# Reading a Nanobody Interface on an AraC-Family Regulator

## The target, its site and the starting design

The target is a putative AraC family transcriptional regulator from unclassified Dietzia; proteins of this family typically bind DNA through helix-turn-helix motifs. The sequence may be one domain of the full protein.

Target sequence: MTSARPTTPDRHRRDRQRMQQHLRENLSDSSLSVAASSAALFMSVRYVQKVFAQAGTTPMAWLVDCRIGEARRLLGETSLPIGEVARMVGYRDTAQFSRSFKSRTGCSPSAFRGGRSTSIS

The binder is a nanobody, a single antibody domain that reaches its target mainly through three loops, CDR1, CDR2 and CDR3.

Starting design: QVKLEESGGGLVQAGGSLRLSCAASGRTFDIDDMGWFRQTPGKERELVAAIALGSGSAHYADSVKGRFTISRDNAKSTVYLQMNSLKPEDTAVYYCAASDDDSGEIYWGPGTQVTVSS

Structure prediction before any mutation:
């Protein structure tokens, strides 16, 4: 019996998942960058962009999705101020957070919290 | 395929210095990053330092920042690890690594022993 070695698609999927986990674990760090994250995992930036593109996204777009997902949770489950939610999900600038949130969800953070889930889709 | 050959390991007193070298040969076209990992028995291999061959940007593990310096000589397809202020906890087998940015494959050298005596 010979052991099978990973195929290139299996390696790419595993490496993408390793980067995704790293980004998720560090999402609150406002200085997080693709370059620093790639270096920490011993992957080139070019390679990281390639394996995320194979999944139809980019590392930064995926990170923003993670941050906004966590922000939705915090907005729905807590009464934390909008600025504090922004900082907890890795934004230094509350205005930038609000623009990113609206871009992904269709409404501002305050409207999301105040608009109740019945009107948001 | 890429072949990596390390040199420069050995025995050194605590506080001392060593310089590791790693020469790459073979099909190096798609190698974007090179670096150094280290391993002690019973533990996983850990990244020590990495350098992007195109830009020269370097990354270091927290445990070695300020003491170790990675550098490259692209004309010789070689990277170096200058290890200063060595501590007994730096004792490990040091492996050169190179990453292929097309396949994601990592090529490894055979390793060189670094032993830091107190």
């Amino acid at each position: 019996m010979t052991s099978a070695r990973p195929t290139t698609p299996d390696r790419h999927r595993r490496d993408r998942q390793r980067m995704q986990q790293h980004l998720r674990e560090n999402l609150s760090d406002s200085s997080l960058s693709v370059a620093a994250s790639s270096a920490a995992l011993f992957m080139s930036v070019r390679y990281v962009q390639k394996v995320f593109a194979q999944a139809g996204t980019t590392p930064m777009a995926w990170l923003v999705d993670c941050r906004i997902g966590e922000a939705r949770r915090l907005l729905g489950e807590t009464s934390l101020p909008i600025g504090e939610v922004a900082r907890m999900v890795g934004y230094r600038d509350t205005a930038q957070f609000s623009r990113s949130f609206k871009s992904r969800t269709g409404c501002s953070p305050s409207a999301f919290r105040g608009g109740r889930s019945t009107s948001i889709s | 395929q890429v072949k990596l050959e390390e040199s420069g390991g050995g025995l050194v007193q605590a506080g001392g210095s060593l310089r590791l070298s790693c020469a790459a040969s073979g099909r190096t076209f798609d190698i974007d990053d090179m670096g150094w990992f280290r391993q002690t028995p019973g533990k996983e291999r850990e990244l020590v330092a990495a350098i992007a061959l195109g830009s020269g940007s370097a990354h270091y593990a927290d445990s070695v920042k300020g003491r170790f310096t990675i550098s490259r000589d692209n004309a010789k397809s070689t990277v170096y690890l200058q290890m200063n202020s060595l501590k007994p906890e730096d004792t490990a087998v040091y492996y050169c690594a190179a990453s292929d940015d097309d396949s994601g494959e990592i090529y490894w050298g055979p390793g060189t022993q670094v032993t830091v005596s107190s």

Residues are numbered sequentially along each chain, not by an antibody scheme. The site combines helical surface with a short loop, Phe42 to Ser44. Phe42 offers a greasy aromatic face, Ala39 and Ala40 a small nonpolar patch, and Arg46 and Lys50 positive charge. In the starting design, CDR3 meets all but the alanines, which framework Leu47 and CDR2 His59 cover.

Structures and outcomes alike are computed by a model that scores predicted interfaces; nothing here is measured. In each round, substitutions are made on the template, the best design so far.

## Round 1: G35S, A98L, D101G

Problem: Gly35 in CDR1 and Ala98 in CDR3 sit near the target's Phe42 without firm contact. Asp101 in CDR3 forms a salt bridge with the target's Arg46. What happens when the first two grow and the third loses its side chain?

Solution: The variant is far inferior by the score, and the template stays. The model finds no placement it trusts, so there are no new contacts to read. One likely factor is that glycine has no charge to offer Arg46, though the three changes cannot be separated.

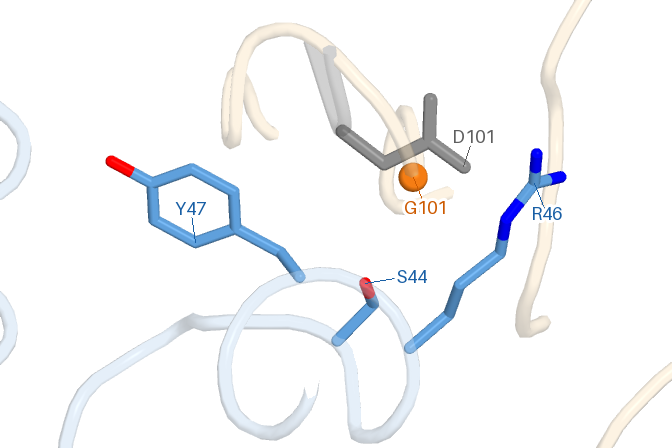
Close-up of D101G, with the old side chain in gray, the new one in orange and the target's Ser44, Arg46 and Tyr47 in blue. Only one of the repeated predictions is pictured each time, with dashes for its possible hydrogen bonds; the discussion ignores those that don't recur across predictions.

## Round 2: S99P

Problem: Ser99, in CDR3, packs against the target's Phe42 with a small polar side chain. Does proline suit that place?

Solution: Proline outperforms serine in silico by a wide margin and becomes part of the template. Pro99 still packs on Phe42, and the binder's Leu47 shifts from the target's Ala40 to Phe42, while Asp32 gives up its packing on Ser44. Proline's nonpolar ring probably suits an aromatic neighbor better than a hydroxyl does.

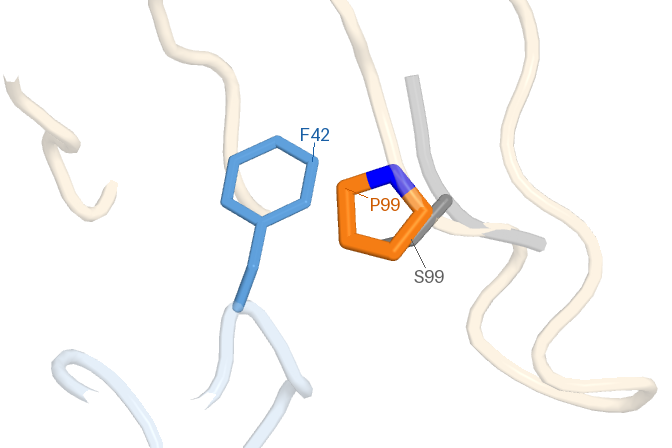
Close-up of S99P beside the target's Phe42.

## Round 3: P99G, D102Y

Problem: The new Pro99 covers the target's Phe42. Its CDR3 neighbor Asp102 makes a salt bridge with Lys50, and its backbone hydrogen-bonds to His12 and Lys50. Can glycine and tyrosine take over?

Solution: The pair is computed to be strongly unfavorable, so the template is unchanged. No reliable pose emerges. Tyrosine lacks the negative charge that answers Lys50, which may contribute, but the loss of proline is tested at the same time.

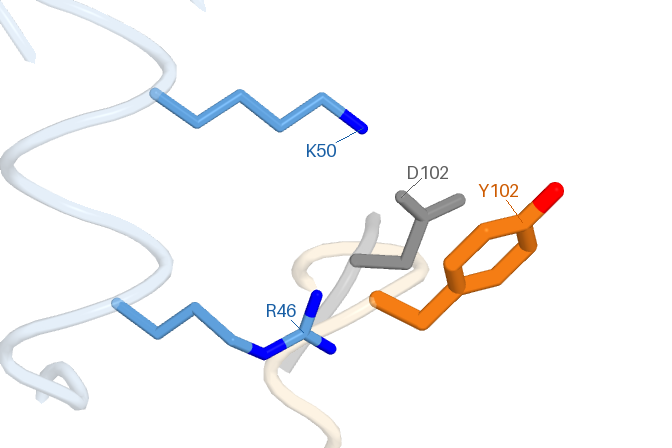
Close-up of D102Y, the variant laid onto the earlier design's pose, with the target's Arg46 and Lys50.

## Round 4: D30I, A52I

Problem: Neither Asp30 in CDR1 nor Ala52 in CDR2 has a steady contact with the target. Is there anything to gain from isoleucine at both?

Solution: There is a predicted gain, and both substitutions enter the template. Ile30 still touches nothing steadily, but Ile52 packs on the target's Ala39 and Phe42. Nearby, Ser55 gains packing on Ala35, while Asp101 loses a hydrogen bond to Ser44. The larger nonpolar side chain at 52 plausibly helps, although the round does not isolate it.

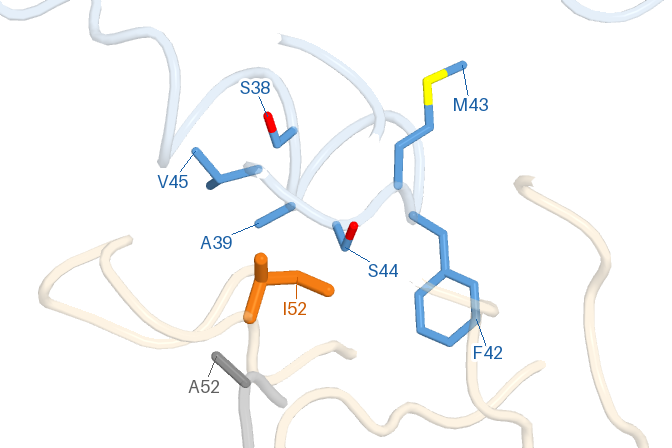
Close-up of A52I with the target's Ser38, Ala39, Phe42, Met43, Ser44 and Val45.

## Round 5: I52L, H59F, D100S

Problem: In CDR2, Ile52 packs on the target's Ala39 and Phe42, and His59 on Ala39 and Ala40. Asp100 in CDR3 only comes near Tyr47. Would leucine, phenylalanine and serine do as well?

Solution: Together they are inferior by the score, and the template holds. Leu52 packs on Ala35 instead, Phe59 keeps both alanines, and Ser100 stays marginal. Asp32 gains a salt bridge with Arg46, but Ser55 and Glu105 lose their packing on Ala35 and Arg11. The contacts, a mix of gains and losses, do not settle the cause.

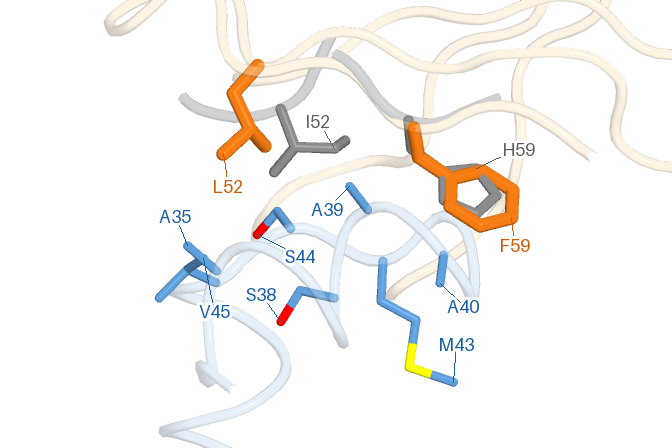
Close-up of I52L and H59F with the target's Ala35, Ser38, Ala39, Ala40, Met43, Ser44 and Val45.

## Round 6: P99G, G104D

Problem: Pro99 now packs on both Phe42 and Met43 of the target, while Gly104, also in CDR3, lies close to Tyr47 without gripping it. What follows if 99 becomes glycine and 104 becomes aspartate?

Solution: A large predicted loss follows, and neither substitution is kept. The model cannot place the variant with confidence. Glycine has no side chain to cover Phe42 and Met43, a likely handicap, but the added charge at 104 may matter too.

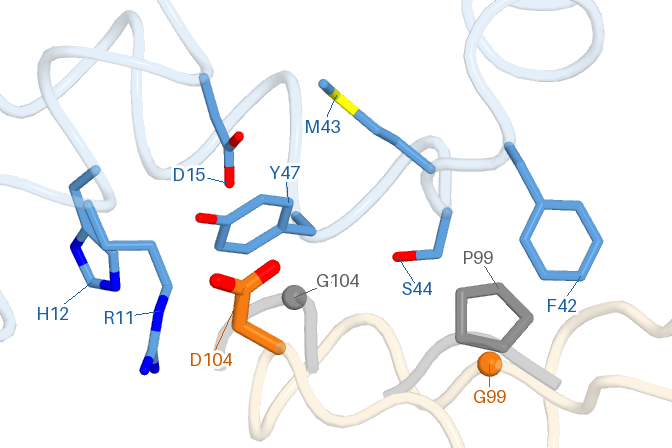
Close-up of G104D and P99G, the variant laid onto the earlier design's pose, with the target's Arg11, His12, Asp15, Phe42, Met43, Ser44 and Tyr47.

## Round 7: A58T, S103T, G104N

Problem: Ala58 in CDR2 has no steady contact. In CDR3, Ser103 lies near the target's Arg11, His12 and Tyr47, and Gly104 near Tyr47, neither firmly. Can threonine, threonine and asparagine make more of these places?

Solution: The trio outperforms the template in silico and replaces it. Asn104 packs on Met43 and Tyr47, and its side chain hydrogen-bonds to the backbone of Ser44. The backbone of Thr103 hydrogen-bonds to Arg11, while Thr58 only nears Ala39. Asp32 gains contacts with Ser44 and Val45, though Ile52, Ser55 and Glu105 each lose one. Asparagine's polar side chain, absent in glycine, probably contributes.

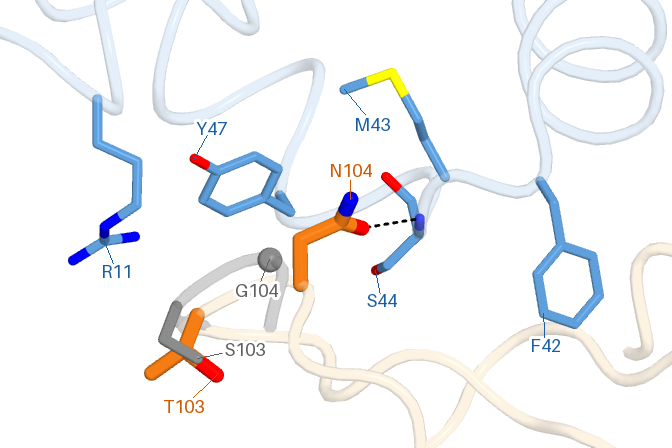
Close-up of G104N and S103T with the target's Arg11, Phe42, Met43, Ser44 and Tyr47.

## Round 8: A50R, D102L, I106Y

Problem: Ala50 in CDR2 packs on the target's Ala39 and Phe42, and Ile106 in CDR3 on Phe42. Asp102 still pairs with Lys50. How do arginine, leucine and tyrosine fare at 50, 102 and 106?

Solution: The variant underperforms by a wide margin in silico, so the template remains. No dependable pose is found. A long, charged arginine is a poor match for a small nonpolar patch, which may be part of the reason; the other two changes are tangled up with it.

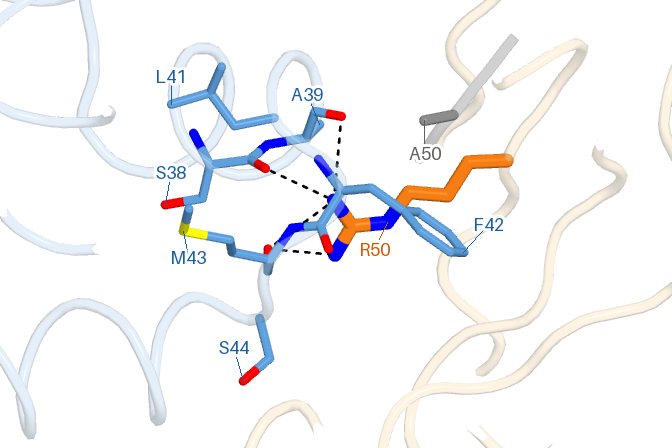
Close-up of A50R with the target's Ser38, Ala39, Leu41, Phe42, Met43 and Ser44.

## Round 9: D33H, P99V, D101Q

Problem: Asp33 in CDR1 hovers near the target's loop. Pro99 packs on Phe42, Met43 and Ser44, and Asp101 packs on and salt-bridges Arg46. Do histidine, valine and glutamine improve on them?

Solution: The combination is computed to be unfavorable and is not carried forward. His33 actually gains contacts, packing on Ser38, Ala39 and Phe42 and hydrogen-bonding to the target's backbone. But Val99 keeps only Phe42, and Gln101 packs on Arg46 without a salt bridge. Glutamine is neutral, so the lost charge pairing may outweigh the gains, even with Asp102 now reaching Arg46.

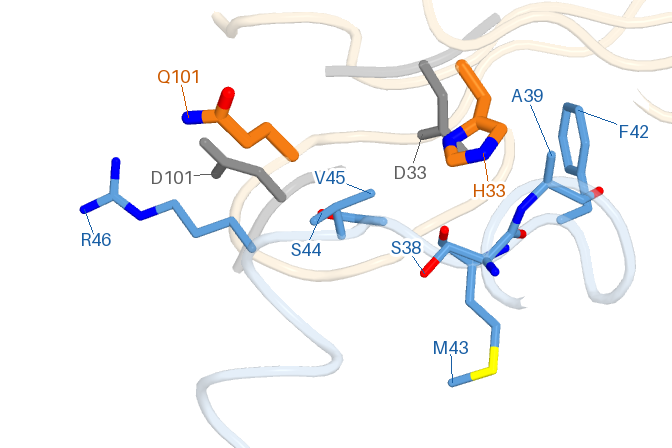
Close-up of D33H and D101Q with the target's Ser38, Ala39, Phe42, Met43, Ser44, Val45 and Arg46.

## Round 10: D32G, I52P, D101L

Problem: Asp32 in CDR1 hydrogen-bonds to the target's Ser44 and to the backbone of Val45 and Arg46. Ile52 packs on Ala35, Ser38, Ala39 and Val45, and Asp101 pairs with Arg46. What remains after glycine, proline and leucine?

Solution: Very little, and the variant is far inferior by the score; the template stands. Gly32 and Pro52 have no steady contact, and Leu101 merely approaches Ser44, Arg46 and Tyr47. Removing both acids probably leaves Arg46 poorly answered, but the loss at 52 comes with it.

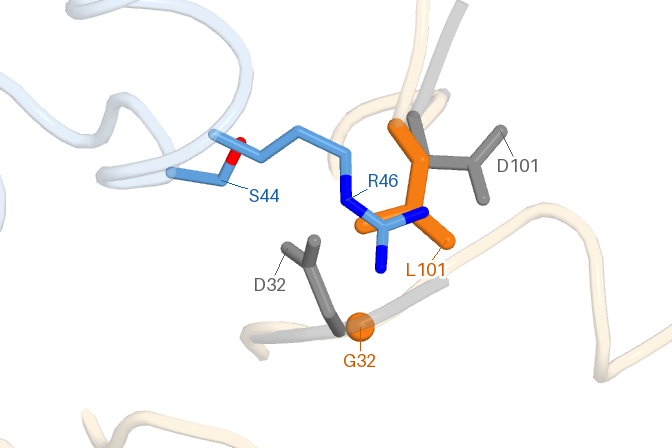
Close-up of D32G and D101L, the old binder laid onto the new pose, with the target's Ser44 and Arg46.

## Round 11: A97R, T103W, N104V

Problem: All three positions are in CDR3. Ala97 packs on the target's Phe42, Thr103 hydrogen-bonds to Arg11 through its backbone, and Asn104 touches Met43, Ser44 and Tyr47. Is there room for arginine, tryptophan and valine?

Solution: The model predicts a large loss, and the template is untouched. It offers no credible pose. Arginine brings charge and bulk to a spot where a small nonpolar residue meets Phe42, a plausible problem, though not an isolated one.

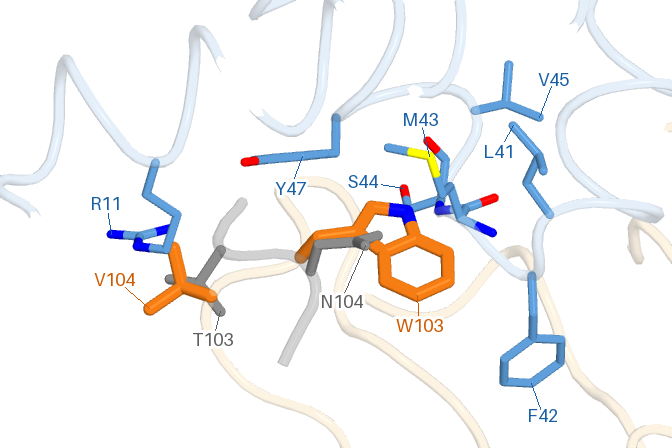
Close-up of T103W and N104V, the variant laid onto the earlier design's pose, with the target's Arg11, Leu41, Phe42, Met43, Ser44, Val45 and Tyr47.

## Round 12: D32L, P99T

Problem: Asp32 holds its hydrogen bonds around the target's Ser44, and Pro99 packs across Phe42, Met43 and Ser44. What do leucine and threonine do there?

Solution: They are computed to be strongly unfavorable, and the template does not change. Leu32 has no steady contact, and Thr99 keeps only Phe42. Ile52 and Asn104 also lose contacts, against one new backbone hydrogen bond from Asp101 to Ser44. Leucine's side chain cannot hydrogen-bond, which likely accounts for part of the loss.

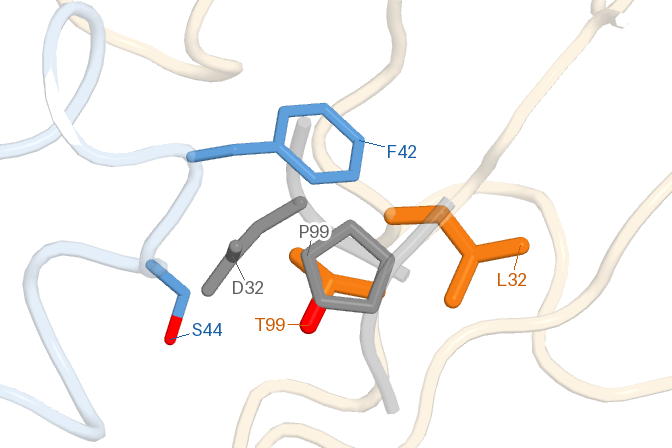
Close-up of D32L and P99T, the old binder laid onto the new pose, with the target's Phe42 and Ser44.

## Round 13: F29D

Problem: Phe29, in CDR1, comes near the target's Arg46 but makes no firm contact. Does an acid do better?

Solution: The score calls it about even, so the template is retained. Asp29 has no steady contact with the target. An acid could in principle attract Arg46, but the model shows no such pairing, which fits the neutral result.

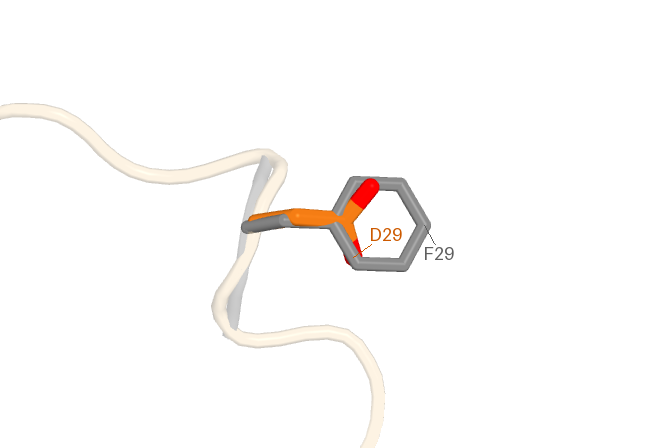
Close-up of F29D, where no target residue is close enough to be drawn.

## Round 14: G35N, T103I, I106S

Problem: Gly35 sits close to the target's Phe42, and Ile106 packs on it. Thr103 offers its backbone to Arg11. What is the effect of asparagine, isoleucine and serine?

Solution: The variant falls far behind in silico and is set aside. The prediction gives no pose worth interpreting. Serine is smaller and more polar than isoleucine, so it probably covers Phe42 less well, but the blame cannot be divided among the three.

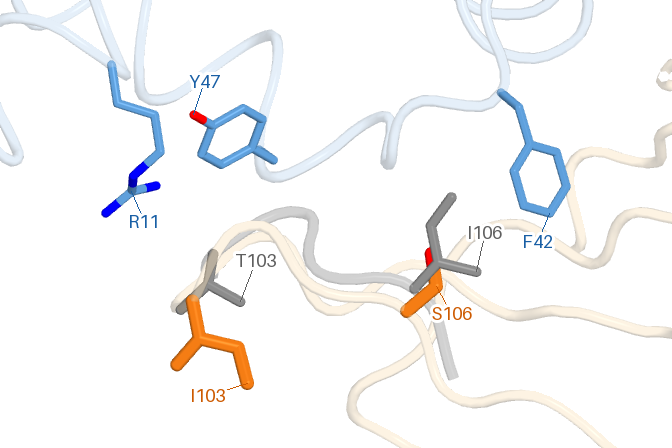
Close-up of T103I and I106S, the variant laid onto the earlier design's pose, with the target's Arg11, Phe42 and Tyr47.

## Round 15: G35D, I52V, S57Y

Problem: Gly35 again faces the Phe42 region. In CDR2, Ile52 packs on the target's Ala35, Ser38, Ala39 and Val45, and Ser57 on Ala35. Can aspartate, valine and tyrosine replace them?

Solution: Another large predicted loss, and the template carries on. The model commits to no pose. Aspartate puts a charge near nonpolar Phe42, one possible cause; the effects of valine and tyrosine remain unknown.

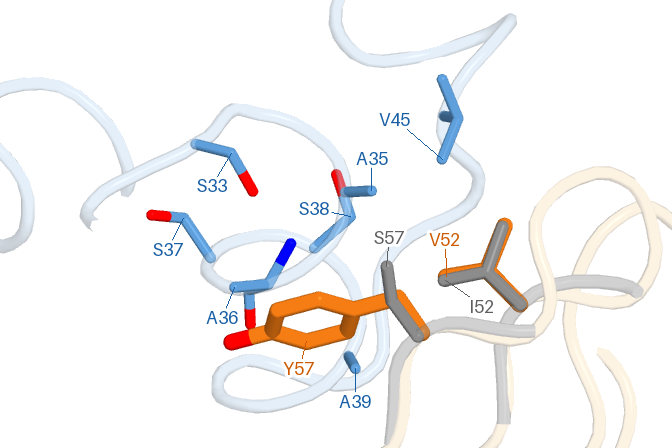
Close-up of I52V and S57Y, the variant laid onto the earlier design's pose, with the target's Ser33, Ala35, Ala36, Ser37, Ser38, Ala39 and Val45.

## Round 16: D32N, P99L, N104K

Problem: Asp32, Pro99 and Asn104 together surround the target's loop from Phe42 to Ser44. Do asparagine, leucine and lysine still fit around it?

Solution: By the score the trio is far inferior, and the template is kept. With no trustworthy pose and three contact residues changed at once, the contacts do not show which substitution matters most.

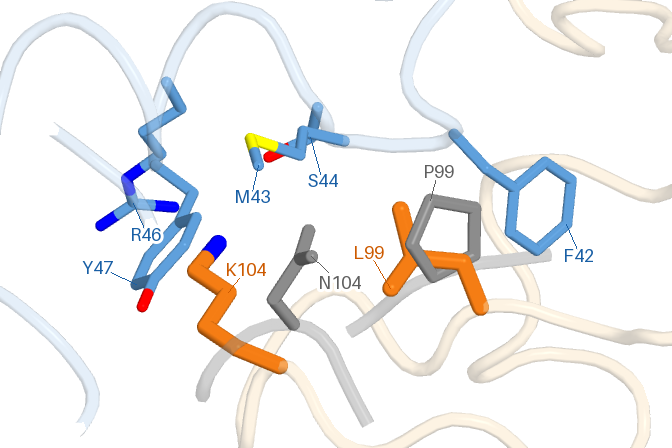
Close-up of P99L and N104K with the target's Phe42, Met43, Ser44, Arg46 and Tyr47.

## Round 17: D102E

Problem: Asp102 binds the target's Lys50 twice, by a salt bridge and by a backbone hydrogen bond. Does a longer acid change anything?

Solution: Hardly; the two are level in silico, and the template keeps aspartate. Glu102 retains both contacts. The likely reason is simple: the negative charge is preserved.

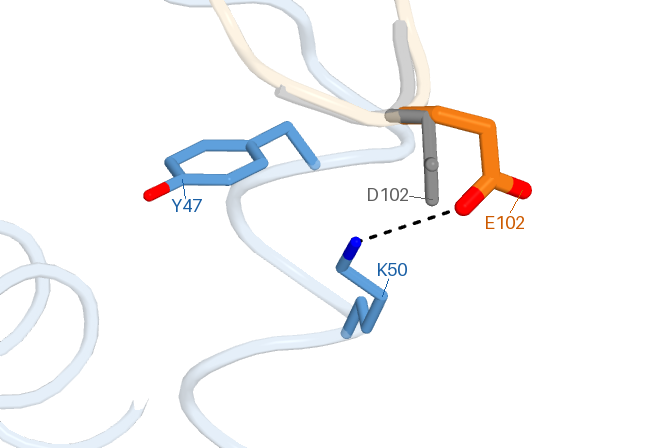
Close-up of D102E with the target's Tyr47 and Lys50.

## Round 18: D32N, D100S

Problem: Asp32 hydrogen-bonds to the target's Ser44, Val45 and Arg46, while Asp100 only approaches Ser44 and Tyr47. What if both lose their charge?

Solution: The result is a predicted loss, and the template survives. Asn32 has no steady contact, and Ser100 stays marginal. Asp101 gains a hydrogen bond to Ser44, evidently not enough to compensate. Asparagine is close to aspartate in size but neutral, so charge at 32 may matter, with the change at 100 as a caveat.

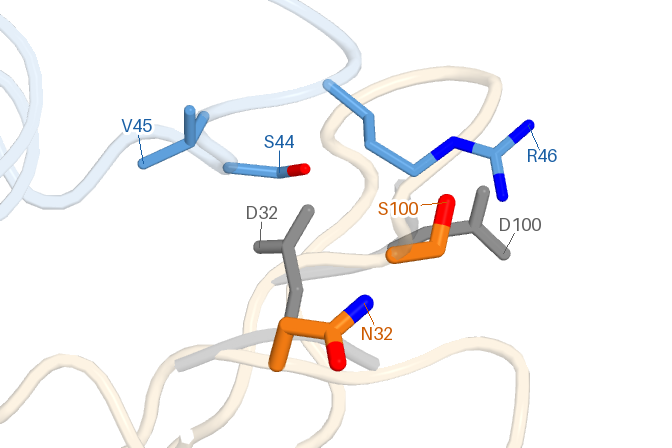
Close-up of D32N and D100S with the target's Ser44, Val45 and Arg46.

## The best design and what this target wants

The best design overall is the one formed in round 7, carrying S99P, D30I, A52I, A58T, S103T and G104N. It is far superior to the starting design by the score, with a confident predicted interface.

Final design: QVKLEESGGGLVQAGGSLRLSCAASGRTFIIDDMGWFRQTPGKERELVAAIILGSGSTHYADSVKGRFTISRDNAKSTVYLQMNSLKPEDTAVYYCAAPDDDTNEIYWGPGTQVTVSS

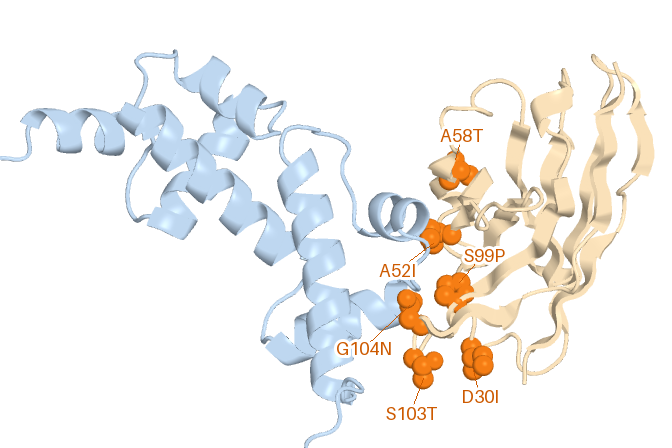
The whole final complex, target pale blue and binder pale orange, with the side chains that differ from the start as orange spheres.

The predictions favor a compact nonpolar cover for the target's Phe42. Proline at 99 has the clearest support, since it was tested alone against serine; glycine, valine, threonine and leucine all appear in losing combinations. Alanine at 50 and 97 and isoleucine at 106 complete this cover, and charge or polarity there is best avoided. Gly35 is best left alone: serine, asparagine and aspartate each sit in a variant that scores far worse.

Acids suit the positive side of the site. Position 102 needs a negative charge for Lys50, and aspartate and glutamate serve equally. Aspartate at 101 answers Arg46, and aspartate at 32 holds the turn from Ser44 to Arg46; every replacement tried at either position belongs to a losing variant, though never alone.

Isoleucine at 52 fits the patch around Ala39, and asparagine at 104 suits Met43, Ser44 and Tyr47. Both arrived with other changes, so their individual value is likely rather than shown. Position 29 appears free to vary. Finally, more contacts do not guarantee a better score, as histidine at 33 shows: the predictions favor keeping the charge pairs and the Phe42 cover intact before adding anything new.